Engineer: Which surface of the target does this binder cover?

Analyst: It lies across strands and loops of the TSP C-terminal domain of human cartilage oligomeric matrix protein, where aromatic and aliphatic side chains mix with arginines.

Engineer: The target sequence is RAFQTVVLDPEGDAQIDPNWVVLNQGREIVQTMNSDPGLAVGYTAFNGVDFEGTFHVNTVTDDDYAGFIFGYQDSSSFYVVMWKQMEQTYWQANPFRAVAEPGIQLKAVKSSTGPGEQLRNALWHTGDTESQVRLLWKDPRNVGWKDKKSYRWFLQHRPQVGYIRVRFYEGPELVADSNVVLDTTMRGGRLGVFCFSQENIIWANLRYRCNDTIP

The starting minibinder, 90 residues long, is QAYDYPLTLPLDGMTHEEALDEARALLRRAIERGASPSVIERAREIVALIRDPATFERLRIAIGPGGLPPSAYVSRHRSEFKSPAELEAE

Folding the sequences together gives this model.
């Protein structure tokens, strides 16, 4: 009701579907399952946007992906910022061997097949996957998130000029900065959060500002 | 392979001329490293975007005067939240 749920591997038997729980009068979203990749997507579409939020993996179990999305146009077309804790080959080698590297990653999803096993493995894989995913930026320090640690992200997206920048903070400390990423694949869209194989992810205090500042 | 040279730029605090020099250096390095034709085309598009003064002014405004993130905002707006177990106990 507060968001649209999207299952990115609906016909695969690889994992269970995500389970989304809204808490604290909408201030928090929790994903409770070690699941197939999935999204919770807000209904408001933005052209230019400032998007910030806090995420926290509230378990010591597993070491997988959590993140957020922007520029969402449909389940085949969006940007994702995602963060893996440790290097890991996806257990399902079909349709191809996918290897996740630790650290924050920015991907453009433009999938020729949409939700399914090809997109699933392309999302896992740290790299370009033809007709599925383009890796726009990877934090070169290869540092994973820490269990039960809160991180605050700040995203700027200015589709008119193709500007993307994401920063992450641990308290007052800047722990990642993409610098200027220029990409025009998505000309705007809806916002949301992302999970893949990680249970007990909490997202809190999501804030959005329409920012179509034109010089 | 296609990501061997990330196409990001450290533009904070730069003049237009400095930013254009950075974009040209990005393209030159992509070519020297033998990046794929699609990566080289993306690098050329970046140079073209920055060369346009109106586009650069929009980028400068988006980045801000010093390009500094709002670390004070993060400190003052630290969110409170509870674990799923703590919330279920309520």
């Amino acid at each position: 009701r507060a968001f649209q749920t999207v299952v990115l591997d609906p016909e695969g038997d690889a994992q269970i579907d995500p389970n989304w729980v809204v808490l604290n009068q909408g201030r928090e979203i929790v994903q409770t399952m070690n699941s197939d990749p999935g999204l919770a997507v807000g209904y408001t579409a933005f052209n230019g946007v400032d998007f910030e939020g806090t995420f926290h993996v509230n378990t010591v179990t597993d070491d997988d992906y959590a993140g957020f999305i922007f520029g969402y146009q449909d389940s085949s077309s969006f940007y994702v910022v995602m963060w893996k804790q440790m290097e890991q080959t996806y257990w399902q080698a079909n349709p191809f061997r996918a290897v996740a590297e630790p650290g924050i990653q920015l991907k453009a999803v433009k999938s020729s097949t949409g939700p399914g096993e090809q997109l699933r493995n392309a999302l896992w894989h740290t790299g370009d996957t033809e007709s599925q995913v383009r890796l726009l930026w990877k934090d070169p320090r290869n540092v994973g998130w820490k269990d039960k640690k809160s991180y605050r992200w700040f995203l700027q997206h200015r589709p008119q000029v193709g500007y993307i920048r994401v920063r992450f903070y641990e308290g007052p400390e800047l722990v990642a900065d993409s610098n200027v990423v220029l990409d025009t694949t998505m000309r705007g869209g809806r916002l949301g959060v992302f999970c893949f194989s990680q249970e007990n992810i909490i997202w809190a205090n999501l804030r959005y500002r329409c920012n179509d500042t034109i010089p | 392979q296609a990501y061997d040279y990330p196409l990001t730029l450290p533009l904070d605090g730069m003049t237009h001329e400095e930013a254009l020099d950075e974009a040209r250096a990005l393209l030159r390095r992509a070519i020297e490293r033998g990046a794929s034709p699609s990566v080289i085309e993306r690098a050329r598009e970046i140079v073209a975007l920055i060369r346009d003064p109106a586009t650069f002014e929009r980028l400068r405004i988006a980045i801000g005067p010093g390009g500094l993130p709002p670390s004070a905002y993060v400190s003052r707006h630290r969110s409170e939240f509870k674990s799923p177990a703590e919330l279920e106990a309520e």

Analyst: The structures and binding outcomes alike are computer predictions, not measurements. Each step changes the binder and is compared with the working design, the best so far.

Engineer: What does Leu9→Ser do, in a loop?

Analyst: It comes out far behind in the prediction. Leu9 makes a backbone hydrogen bond with target Val180, while the serine variant cannot be placed reliably. Serine has the same backbone groups, so leucine's side chain may help position the loop. Leu9 stays.

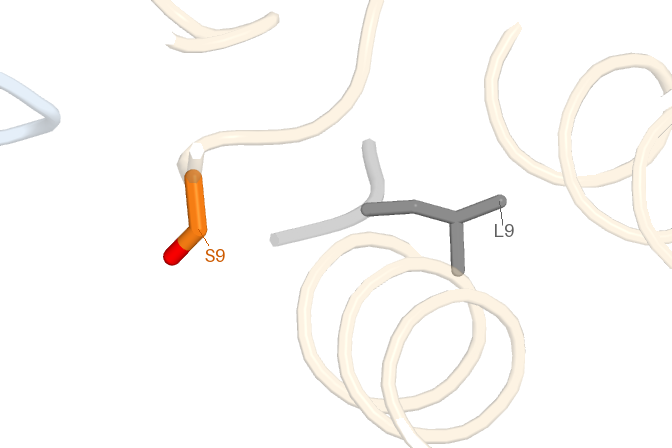
Leu9→Ser, with the old side chain gray and the new one orange; target residues, blue in close-ups, are too distant to appear. Only one of the repeated predictions is pictured each time, with dashes for its possible hydrogen bonds; the description keeps to bonds found in a majority of the models.

Engineer: And Phe81→Ser, in a loop near the C-terminus?

Analyst: That comes out slightly ahead and becomes the working design. Phenylalanine rests against target His56, Ile202 and Ala204. In a shifted pose, serine meets target Arg27 and hydrogen-bonds to Asn205, which may offset the lost packing.

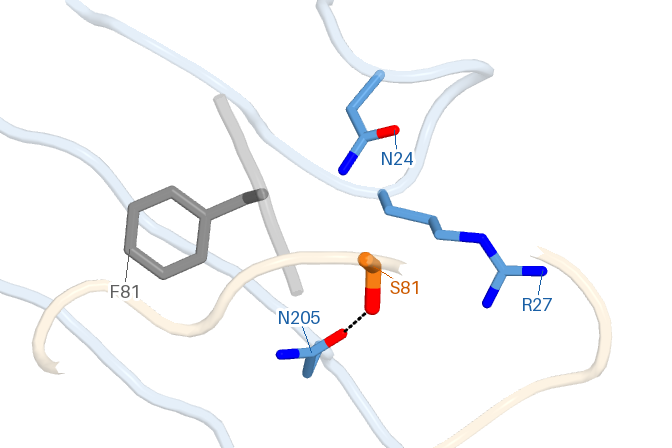
Phe81→Ser with target Asn24, Arg27 and Asn205.

Engineer: Next door, Lys82→Leu?

Analyst: The prediction is about level, so lysine stays. Lysine only grazes target Asn205, whereas leucine lies against both Asn205 and Arg207 as the binder shifts. The added contact brings no evident benefit.

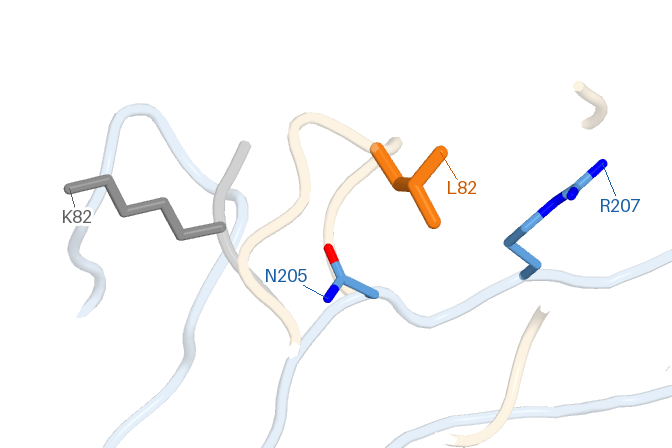
Lys82→Leu with target Asn205 and Arg207.

Engineer: How does Ile63→Leu fare in the third helix?

Analyst: It falls far behind and is dropped. Isoleucine sits against target Tyr163 and Val180; with leucine, no dependable binding arrangement emerges. The two differ only in branching, which suggests this patch is selective about shape.

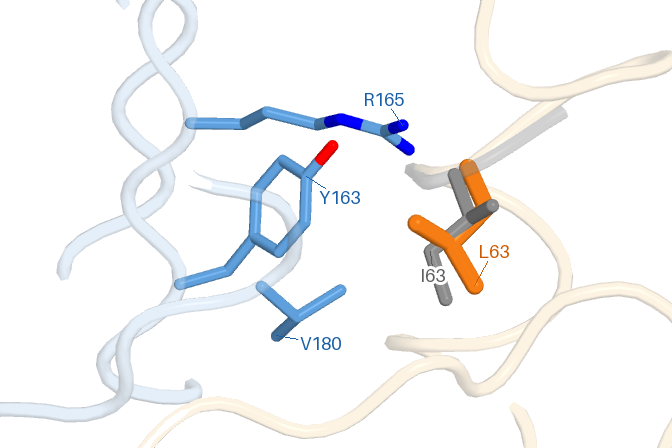
Ile63→Leu with target Tyr163, Arg165 and Val180.

Engineer: What about two loop changes, Asp12→Pro and Ser71→Asp?

Analyst: The pair comes out behind, and neither is kept. Proline touches target Val180 but gives up the salt bridge to Arg165. Binder position 71, previously without a steady partner, now meets target Phe154 and hydrogen-bonds to Tyr169. The lost charge pairing may outweigh that, but the pose also moves and the effects cannot be separated.

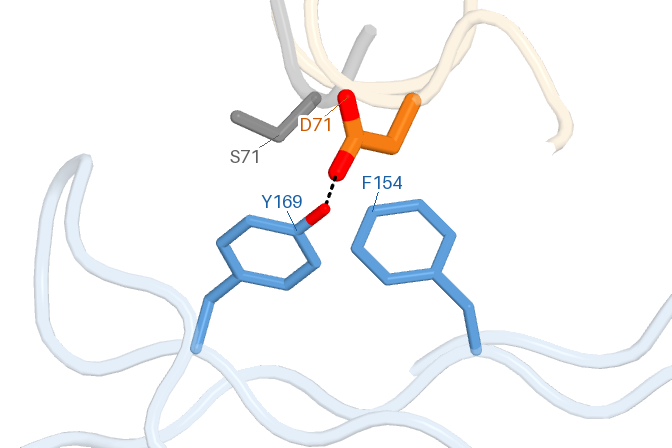
Ser71→Asp with target Phe154 and Tyr169.

Engineer: And Pro6→Asp, in the N-terminal loop?

Analyst: It edges ahead in the prediction and is carried forward. Neither residue holds a lasting target contact. The pose shifts and binder Pro84 regains target Ile202, but nothing at position 6 explains the gain.

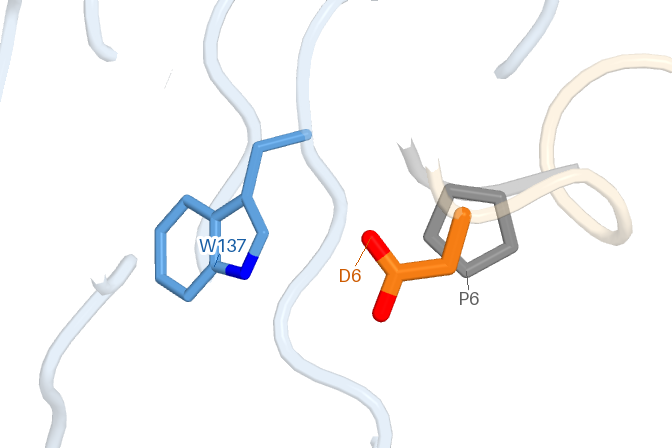
Pro6→Asp with target Trp137.

Engineer: What follows from Gly66→Asn with Ser81→Phe?

Analyst: This step comes out ahead, so both enter the working design, restoring the original phenylalanine. The binder shifts, but at this stage neither loop position engages the target steadily, before or after. The contacts leave the gain unexplained, and neither change can take sole credit.

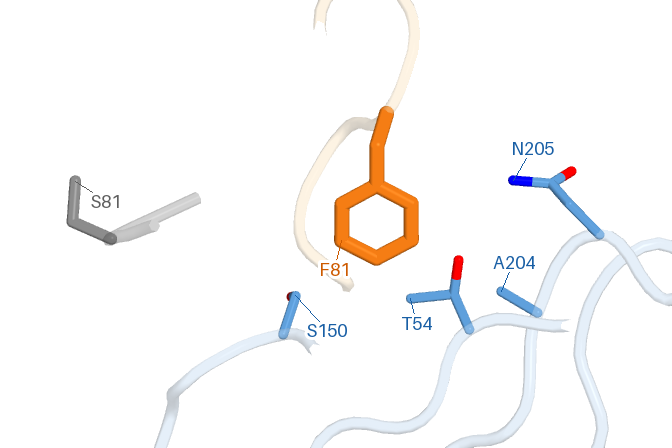
Ser81→Phe with target Thr54, Ser150, Ala204 and Asn205.

Engineer: Beside that, Glu80→Leu?

Analyst: The prediction puts it slightly ahead, and it is kept. Glutamate has no stable partner. In a new pose, leucine nestles against target Phe51, Leu191, Leu206 and Tyr208, and its backbone hydrogen-bonds with that of Leu206. A nonpolar side chain plausibly suits this greasy patch better than a charge.

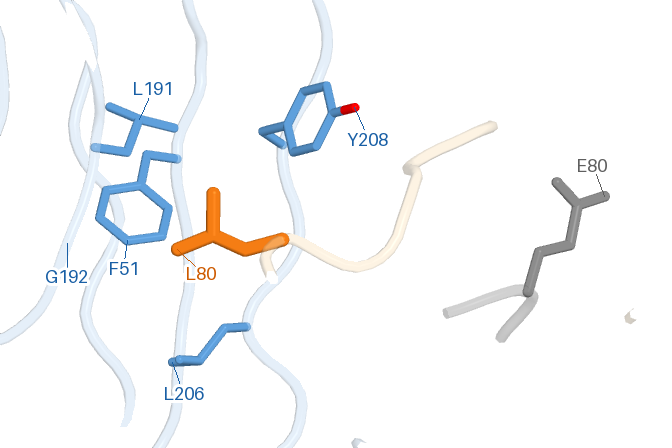
Glu80→Leu with target Phe51, Leu191, Leu206 and Tyr208.

Engineer: How about Leu9→Val with Leu68→Trp, both in loops?

Analyst: Together they come out behind, so both leucines remain. Valine preserves the backbone bond to target Val180. Where Leu68 skims target Arg167, tryptophan makes a backbone hydrogen bond to it and covers Asp50, Phe154, Leu155 and Gln156. But the pose moves, and binder Thr8 and Leu11 lose target Val181 and Val180 respectively, perhaps costing more than the large ring adds.

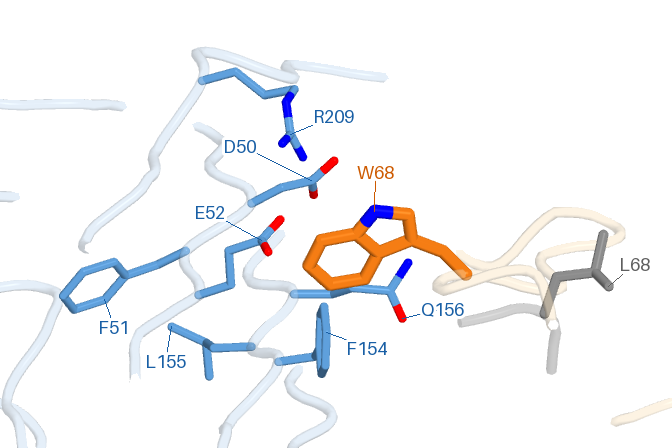
Leu68→Trp with target residues including Asp50, Phe154, Leu155 and Gln156.

Engineer: And Ala2→Pro with Thr55→Tyr?

Analyst: These come out slightly ahead and join the working design. Loop position 2 has no steady contact either way. On the third helix, tyrosine keeps threonine's contact with target Val161 and adds a hydrogen bond to its backbone. That longer reach may help, though this step does not isolate it.

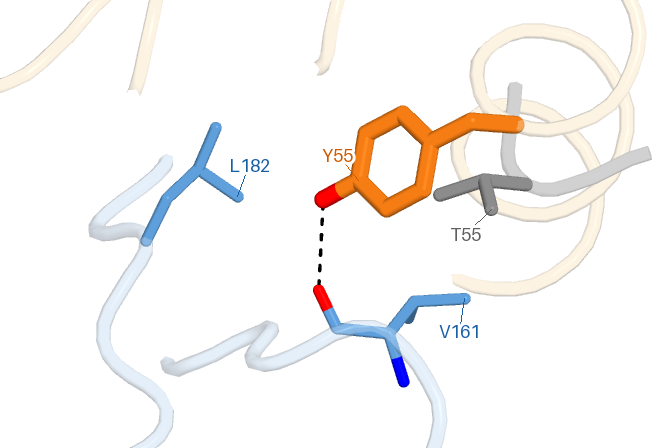
Thr55→Tyr with target Val161 and Leu182.

Engineer: What do Thr8→Leu and Leu68→Pro do in the loops?

Analyst: They land far behind in the prediction and are discarded. Thr8 fits against target Trp137 and Val181 and hydrogen-bonds to the Ser178 backbone; leucine, lacking a hydroxyl, only brushes that area. Binder position 68 moves from target Tyr169 to Arg167, and binder Leu9 loses its backbone bond. A loosened N-terminal loop is a plausible cause, though either change could contribute.

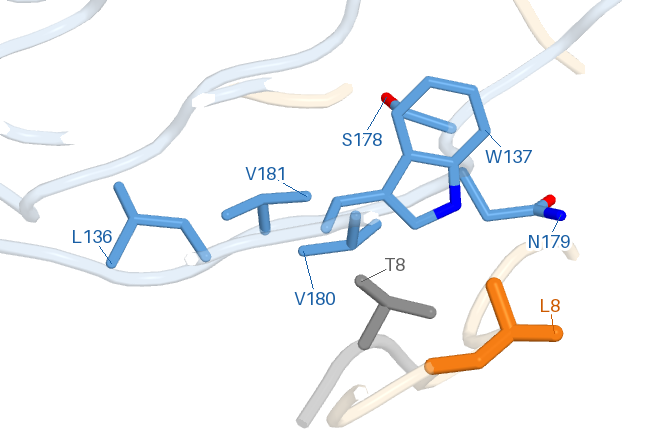
Thr8→Leu with target residues including Trp137, Ser178 and Val181.

Engineer: And the loop change Tyr73→Val?

Analyst: It comes out roughly even and is not adopted. Tyrosine makes only glancing contact with target Arg209, and valine has no steady partner, so the ring seems to contribute little.

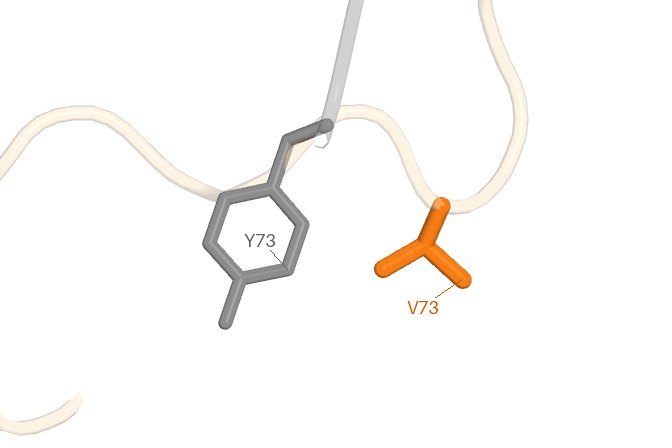
Tyr73→Val, with no target residue near enough to draw.

Engineer: Near the N-terminus, Tyr3→Asn?

Analyst: Again the prediction is about level, and tyrosine stays. It leans on target Lys138 and hydrogen-bonds to Asn142, while asparagine scarcely reaches Leu135 and Lys138. The salt bridge from binder Arg42 to target Asp128 also disappears. Those contacts may be dispensable, or offset by binder Tyr5 settling on target Leu136 and Trp137.

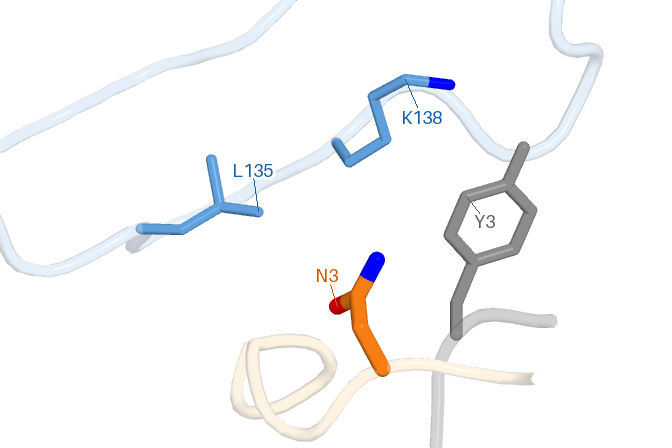
Tyr3→Asn with target Leu135 and Lys138.

Engineer: What does Arg76→Ile do in its loop?

Analyst: It comes out far behind, so arginine remains. Isoleucine turns a faint contact with target Tyr208 into a firmer one, but the binder shifts, its Thr8 losing target Val181 and its His77 losing packing against target Arg207. The local gain may come at the expense of the wider fit.

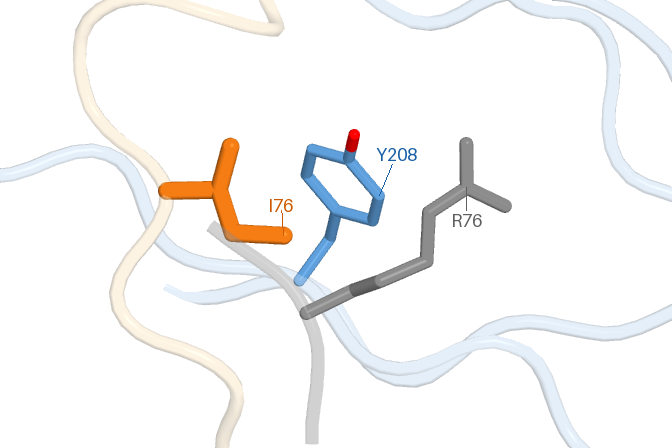
Arg76→Ile with target Tyr208.

Engineer: And Thr8→Val with Phe81→Ile?

Analyst: The prediction places them far behind, and neither is kept. Valine resembles threonine without the hydroxyl; it retains target Trp137 but loses Val181 and the Ser178 hydrogen bond. Binder Phe81 by now lies against target Phe3, Val22, Ile29 and Leu206, whereas isoleucine meets Phe3, Gly26 and Ile29. The missing hydroxyl, the missing ring or both could be responsible.

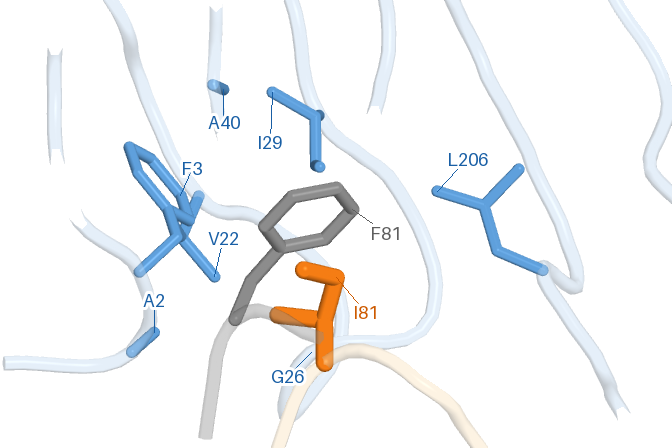
Phe81→Ile with target residues including Phe3, Val22, Ile29 and Leu206.

Engineer: Which design is best overall?

Analyst: The one carrying Ala2→Pro, Pro6→Asp, Thr55→Tyr, Gly66→Asn and Glu80→Leu. It comes out far ahead of the start in the prediction, with moderate confidence in its interface.

Its sequence is QPYDYDLTLPLDGMTHEEALDEARALLRRAIERGASPSVIERAREIVALIRDPAYFERLRIAIGPNGLPPSAYVSRHRSLFKSPAELEAE

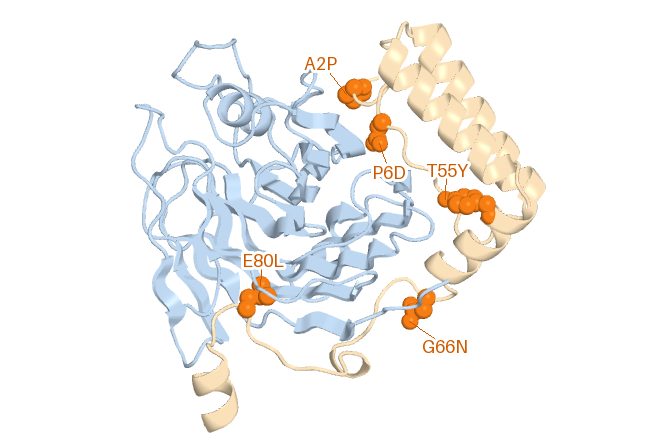
The final complex, with the target pale blue, the binder pale orange and side chains that differ from the start as orange spheres.

Engineer: So what does this target want from a binder?

Analyst: The predictions favor a loop held along target Ser178 to Val181, with a small hydroxyl-bearing threonine at binder position 8, leucine at 9 and probably an acid at 12 facing target Arg165. On the third helix, they favor isoleucine at 63 against target Tyr163 and Val180, and possibly tyrosine at 55. Leucine at 80 and, less certainly, phenylalanine at 81 suit the nonpolar surface around target Leu206.

Binder positions 3, 73 and 82 tolerate the changes tried. The predictions argue against serine at 9, leucine at 63 and isoleucine at 76, and more broadly against adding local packing while loosening the contacts of binder residues 8 to 12.